# A minibinder for a RidA family protein

The target is a RidA family protein from Actinomycetes.

Target sequence: MERQIVRTASRYEVSESFVRALAIDDLILVSNTSGRDYDKQEMSSTVEGQTNQALDNISRSLEALGSSLEDVVRRVVTIPDPANAVEVMRIVGERFTNANATNTVICSPLGGPEYHVEIEVTAYRGIRDADTTTVQI

The starting design is a minibinder of 91 residues: NTLYEALLASLSPEALEAHRKIRAAIAKYEPAEYVVSFDDDEEEDENGKKIYKVKARIRNAETDEKEEIFGEDVLLSESDVNALFKMFGGV

This is the structural model for those sequences.
Amino acid sequence: MERQIVRTASRYEVSESFVRALAIDDLILVSNTSGRDYDKQEMSSTVEGQTNQALDNISRSLEALGSSLEDVVRRVVTIPDPANAVEVMRIVGERFTNANATNTVICSPLGGPEYHVEIEVTAYRGIRDADTTTVQI
Amino acid sequence: NTLYEALLASLSPEALEAHRKIRAAIAKYEPAEYVVSFDDDEEEDENGKKIYKVKARIRNAETDEKEEIFGEDVLLSESDVNALFKMFGGV
Repeated sequence: MERQIVRTASRYEVSESFVRALAIDDLILVSNTSGRDYDKQEMSSTVEGQTNQALDNISRSLEALGSSLEDVVRRVVTIPDPANAVEVMRIVGERFTNANATNTVICSPLGGPEYHVEIEVTAYRGIRDADTTTVQI
Repeated sequence: NTLYEALLASLSPEALEAHRKIRAAIAKYEPAEYVVSFDDDEEEDENGKKIYKVKARIRNAETDEKEEIFGEDVLLSESDVNALFKMFGGV
């Protein structure tokens, strides 16, 4: 059994004692992720900008572990303003094409009024290549 | 009692004033798309305790025009910086 850890320069990983992502063998957990652009140290004021950036941040963490968004098996999407849910979930749907992930949407406050979304994912490295059986009900 | 309200209540007077200045800057930019960014430098006070010199900028995302939000140096404790940055998209 092997454990891999992804860390960033985030001050909160130290102060709140968490890691950006954790792999236990092929099971990958990614911490709840905002739409902050780590390279520019900025967060877009728009729903679309934050949603895409949050997914880019998650993708970056998965890629560091040899995985990708297509390996995501579960996502939890937190949206403080329910009026934005349709737009957020449209973008999420487009970014997760063929990932076959399970989904939860939560409407709850985040760190402040500028936050439009945070996304948490679980991935299984290599699952995108697994044989898939679909049962229609 | 949101996380935002709890963070706000935790701020020292100096951090609360910094928060007010950031809110005022945002209000001037709306409805234009904007970006707020932060920078901080670690220093020590006279007792050897960590303090942080904080800068904040607001940028028009369409034109790339930028404005410094603080006209003077802002010196904050570590707990104030952590709270303030989280309110505006801390990582």

The site has three main parts: a helical patch around target R11, Y12 and E16; a strand from Q41 to S44, continuing into S45 and T46; and a loop from P109 to Y115. Target R36 and Y38 also border it. The binder presents three helices, its first two strands and a short C-terminal tail.

All structures and outcomes here are predictions from a model, and none has been checked by experiment. Each design is made from the best one so far, the incumbent, and compared with it. Replacements always refer to binder residues.

## The tail and the loop before strand 1

The first design is E33->A/G90->Y. Binder E33 rests against target T46, and G90 makes a backbone hydrogen bond to target Y115. The pair comes out level with the incumbent in the prediction and is not kept. A33 only grazes the target, while Y90 lies against target R36 and Q41 and hydrogen-bonds to Y12 and the Q41 backbone. Gains and losses may cancel, or neither position may matter much.

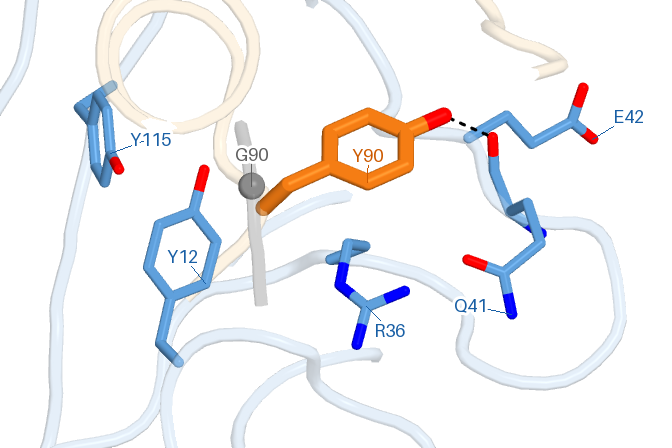
G90->Y near target Y12, R36, Q41 and Y115, with the old side chain gray, the new one orange and target residues blue. Each close-up shows one of several predicted models, with close polar atoms joined by dashes; a bond that most other predictions lack is treated as absent in the text.

V91->Y changes the last residue, which touches target S10, R36 and Y38 and forms a backbone hydrogen bond to S10. Predicted binding is essentially unchanged. The tyrosine settles against target Y12 and E16, with hydrogen bonds to E16 and S34. A chain end can probably trade one resting place for another at little cost.

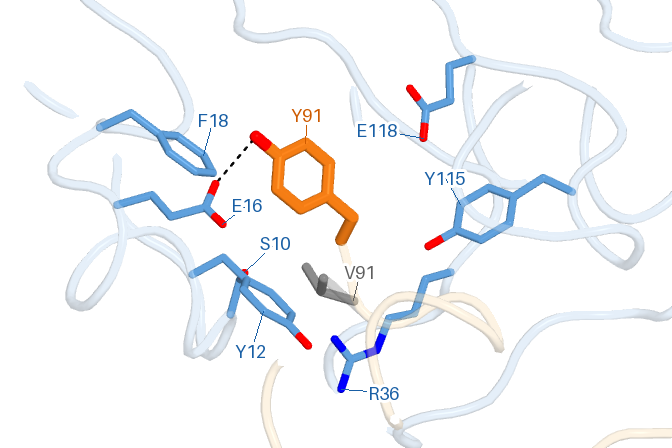
V91->Y with target S10, Y12, E16 and R36.

G90->I puts a branched hydrophobic residue where glycine bonds to target Y115. The prediction places it even with the incumbent. I90 leans on target R36 and loses that bond, so glycine's flexibility appears dispensable here.

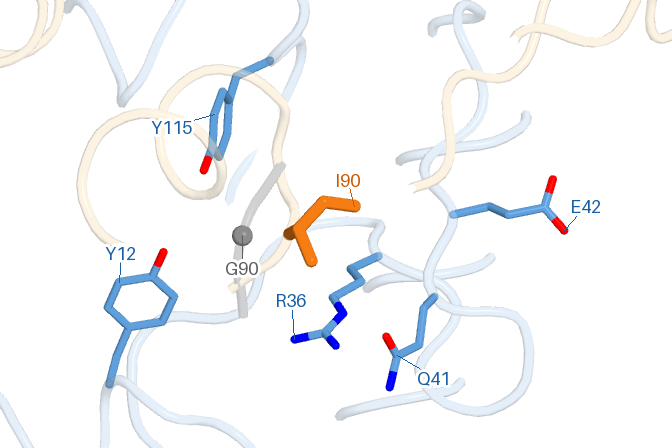
G90->I with target Y12, R36 and Y115.

E33->P replaces the glutamate lying against target T46. This design is expected to bind about as well as the incumbent. Proline hardly reaches target S45 and T46, suggesting that the glutamate's contact contributes little.

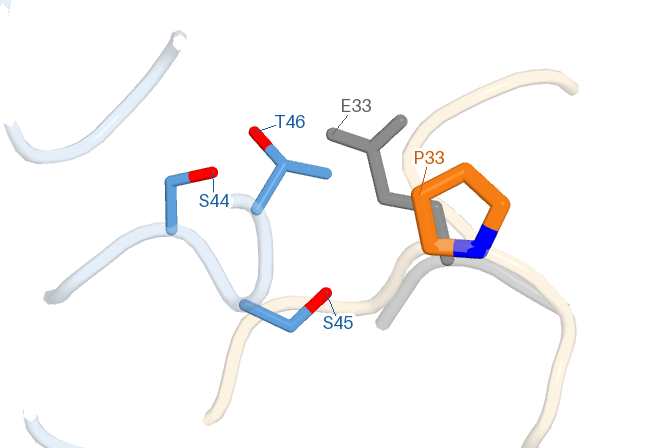
E33->P beside target S44, S45 and T46.

V91->M lengthens the terminal side chain that sits among target S10, R36 and Y38. No real difference emerges in the prediction. Methionine retains only the R36 contact, which again points to an adaptable tail. The starting design remains the incumbent.

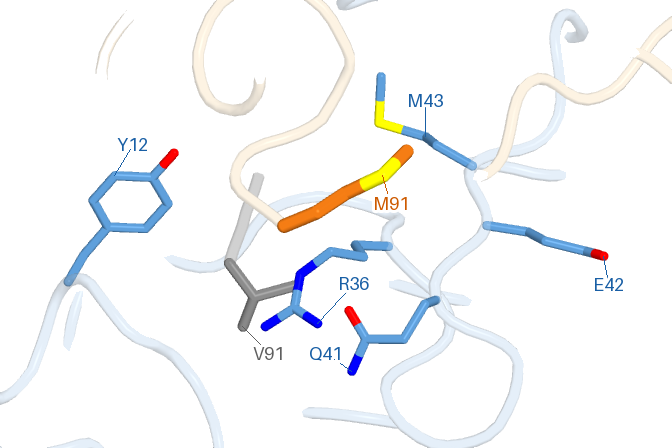
V91->M near target Y12, R36 and Q41, with the old binder superimposed on the new pose.

## Helices 2 and 3

R23->E reverses a charge in helix 2, where the arginine lies on target P113 and forms a salt bridge with E114. The result is expected to be a weaker binder. E23 makes no lasting contact, and binder E30 now sits close to the like-charged target E114. Loss of the positive partner for E114 is the likely cause.

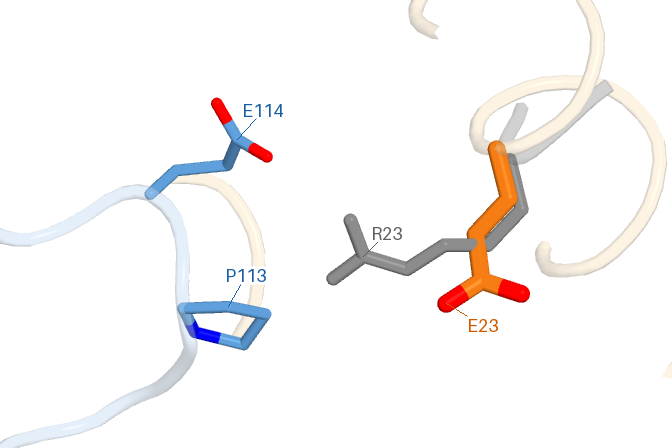
R23->E opposite target P113 and E114.

In helix 3, K86->Y replaces a lysine that touches target Y12, pairs with E16, and makes backbone hydrogen bonds to Y12 and Y115. The design ties with the incumbent in the prediction and is set aside. Tyrosine keeps both hydrogen bonds and the Y12 contact, and reaches target G111, which binder L3 and Y4 no longer touch. The salt bridge seems replaceable when the other interactions survive.

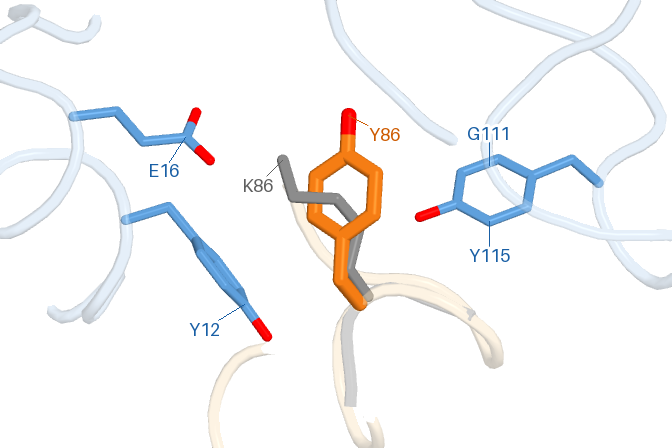
K86->Y among target Y12, E16, G111 and Y115.

Next door, F85->R replaces an aromatic ring lying against target R11. This design comes out far behind in the prediction. The new arginine is close to target R36, and binder T2, L3 and Y4 lose contacts with target P109 and G111. Strand 1 gains backbone bonds, but they do not compensate. The ring's contact with R11 also lapses in both G90 designs without apparent penalty, so repulsion from the added positive charge is the more plausible explanation.

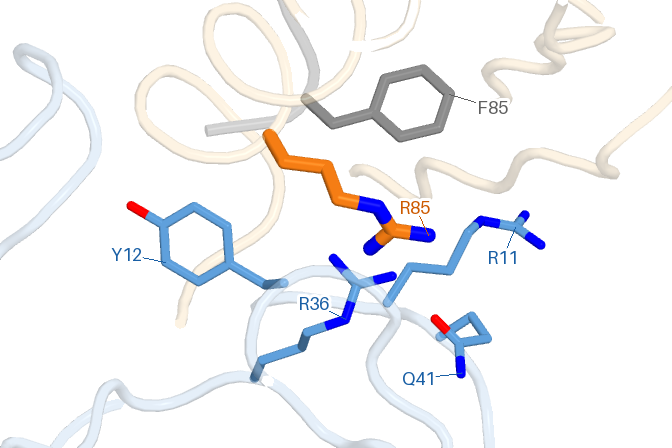
F85->R with target R11, Y12, R36 and Q41.

R23->I offers an uncharged side chain in place of the arginine that meets target P113 and E114. It falls behind the incumbent in the prediction. Isoleucine finds no stable partner, although binder I26 and Y34 pick up contacts with E114. Since acidic and hydrophobic replacements both lose ground, the long, positive side chain probably matters in itself.

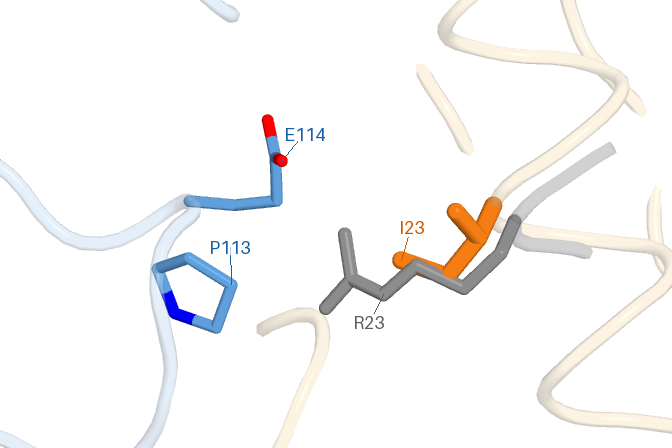
R23->I opposite target P113 and E114.

## Strand 1, helix 1 and the tail

V36->L alters a strand 1 residue that only brushes target Q41, E42 and M43. The design is expected to be a stronger binder, and it becomes the incumbent. The backbone of L36 now hydrogen-bonds to that of target M43, and binder F38 does the same with Q41, extending the pairing between the strands. Binder I26 also meets target E114. Because the new bonds involve the main chain, leucine probably acts indirectly, by changing how the strand sits.

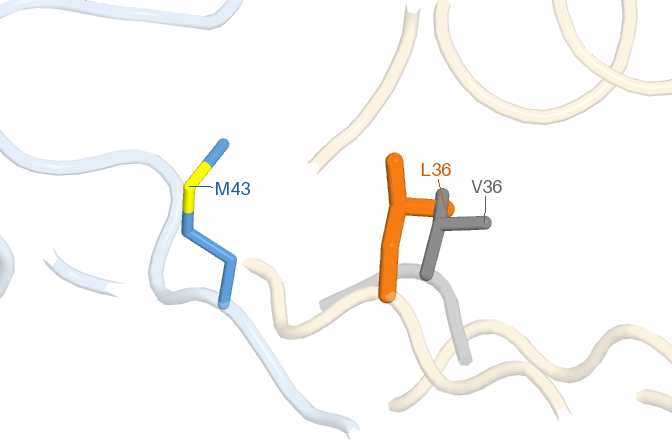
V36->L beside target M43.

Y34->E/S37->H changes two residues in that strand. Y34 lies against target S45 and is hydrogen-bonded to it through the backbone; S37 scarcely contacts target Q41 and E42. The prediction puts this design far behind. E34 keeps the hydrogen bonds but loses the ring's packing, while H37 touches target E42 and bonds to the K40 backbone. The recently gained pairing at binder 36 and 38 disappears. That disruption may explain the drop, though it cannot be assigned to either replacement.

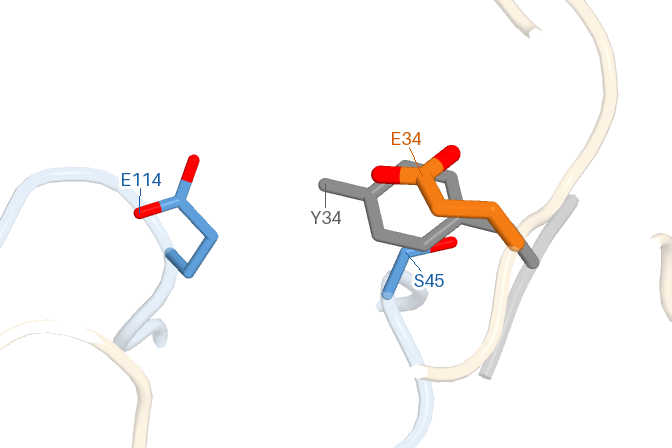
Y34->E with target S45 and E114.

L7->V/G90->A combines changes in helix 1 and the tail. In the incumbent, L7 just grazes target G111, and G90 is only loosely near target Y12 and R36. Together they give what is expected to be a weaker binder. Neither new residue makes a firm contact, and binder T2 and Y4 lose their hold on target P109 and G111. Position 90 tolerated larger residues earlier, so a shift of helix 1 caused by valine is plausible, but no design isolates it.

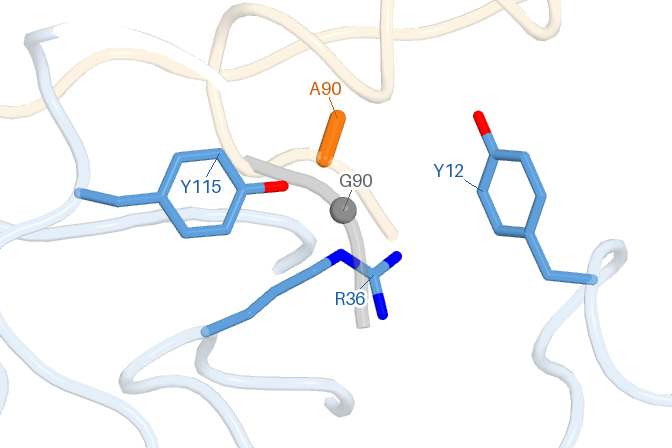
G90->A with target Y12, R36 and Y115.

F38->L/D40->E acts on the far end of strand 1, where F38 pairs with the target Q41 backbone and D40 forms a salt bridge with target R11. This design comes out ahead in the prediction and is the new incumbent. Both interactions persist. In addition, binder S37 hydrogen-bonds to target E42, D39 touches Q41, and V91 makes a backbone bond to R20. A smaller residue at 38 and a longer acid at 40 may let the strand settle better, but their separate contributions are unknown.

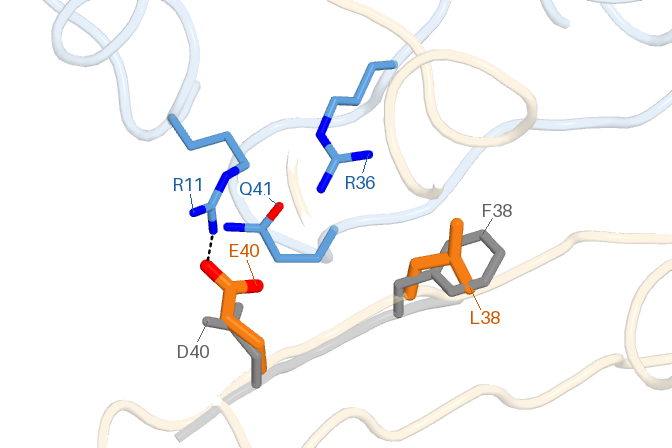
F38->L/D40->E with target R11, R36 and Q41.

L38->R places a positive charge on the residue paired with the target Q41 backbone. A much weaker binder is expected. The model gives no reliable arrangement for the complex, so new contacts cannot be read from it. Repulsion from nearby target arginines is one possibility, and disturbance of the binder's own fold is another.

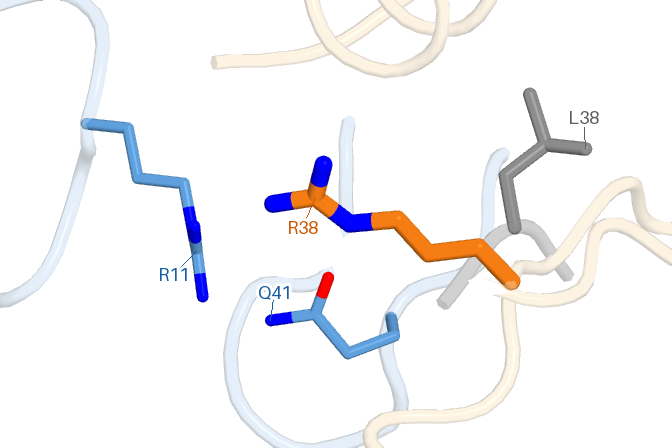
L38->R with target R11 and Q41.

V35->A/K86->R shortens a residue resting on target E42 and swaps the lysine that engages target Y12, E16 and Y115. The incumbent stays ahead in the prediction. Both new residues keep the old contacts, yet binder S37 loses its hydrogen bond to target E42 and L38 its pairing with Q41. Alanine, which favors strands less than valine does, may loosen this edge, although an effect of the arginine cannot be excluded.

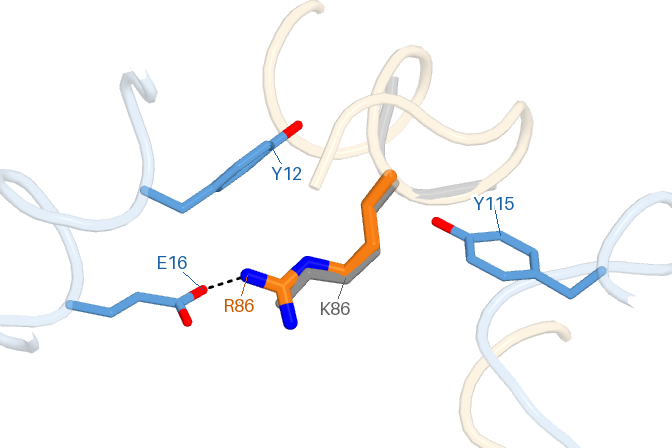
K86->R with target Y12, E16 and Y115.

## The ends of strand 1 and the start of helix 1

E33->P returns, now on the incumbent carrying L36, L38 and E40, where the glutamate still touches target T46. The two designs are about equal in the prediction, and E33 stays. Proline again sits at the fringe of target S45 and T46, while the tail reshuffles its contacts. This position appears tolerant in both backgrounds.

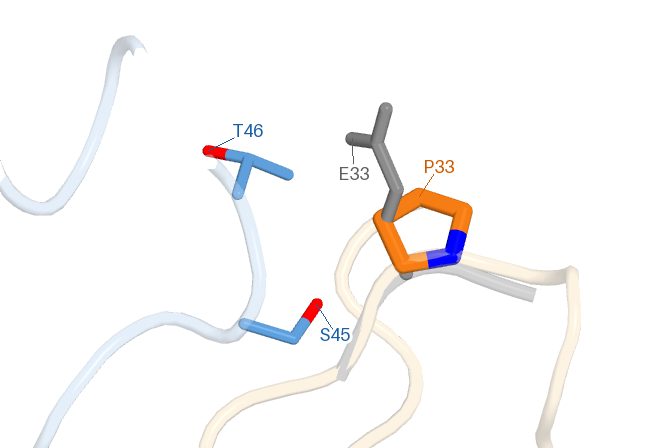
E33->P beside target S45 and T46.

Y4->P replaces the helix 1 tyrosine that spans target G111, G112 and P113. Here the expectation is a weaker binder. Proline touches only G111. Glycines leave the target backbone exposed, and a broad ring probably covers this surface better; proline may also alter the start of the helix.

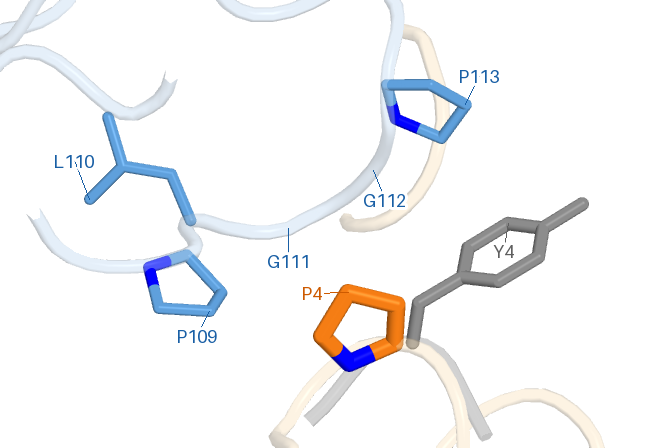
Y4->P against the target loop from P109 to P113.

E40->P replaces the acid that pairs with target R11. The design comes out behind in the prediction. Proline makes only glancing contact with R11 and cannot form the salt bridge, which both aspartate and glutamate supply. The missing charge is the likely reason, perhaps compounded by proline's poor fit in a strand.

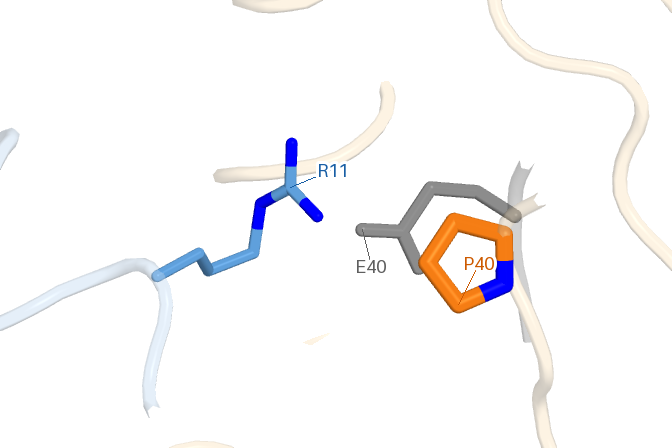
E40->P beside target R11.

## The complete interface

The best design overall carries V36->L/F38->L/D40->E. It is expected to be a much stronger binder than the starting design, and its interface is modelled with confidence.

Final sequence: NTLYEALLASLSPEALEAHRKIRAAIAKYEPAEYVLSLDEDEEEDENGKKIYKVKARIRNAETDEKEEIFGEDVLLSESDVNALFKMFGGV

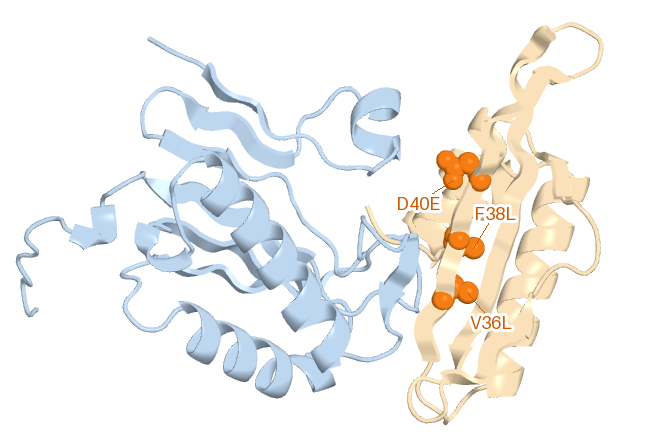
The final complex, with the target pale blue, the binder pale orange and the side chains that differ from the start as orange spheres.

The predictions favor a binder strand paired along the target's edge, with binder 34, 36 and 38 bonding to the backbones of target S45, M43 and Q41. Leucines at 36 and 38 suit this arrangement. Y34, V35 and S37 are sensible to retain, though they were changed only in combination with other residues.

Around the strand, the predictions favor complementary charges: an acid at binder 40 for target R11, and arginine at 23 for target E114. Binder R59 also pairs with target E42, but its importance is untested. A broad side chain such as tyrosine at binder 4 suits the target's G111 to P113 loop. In helix 3, binder N82 and K86 engage target Y12, and tyrosine can stand in for the lysine.

Binder 33, 90 and 91 accept varied side chains with little predicted gain or loss. The changes to avoid are arginine at 38 or 85, loss of the positive charge at 23, proline at 4 or 40, and combinations that undo the strand pairing.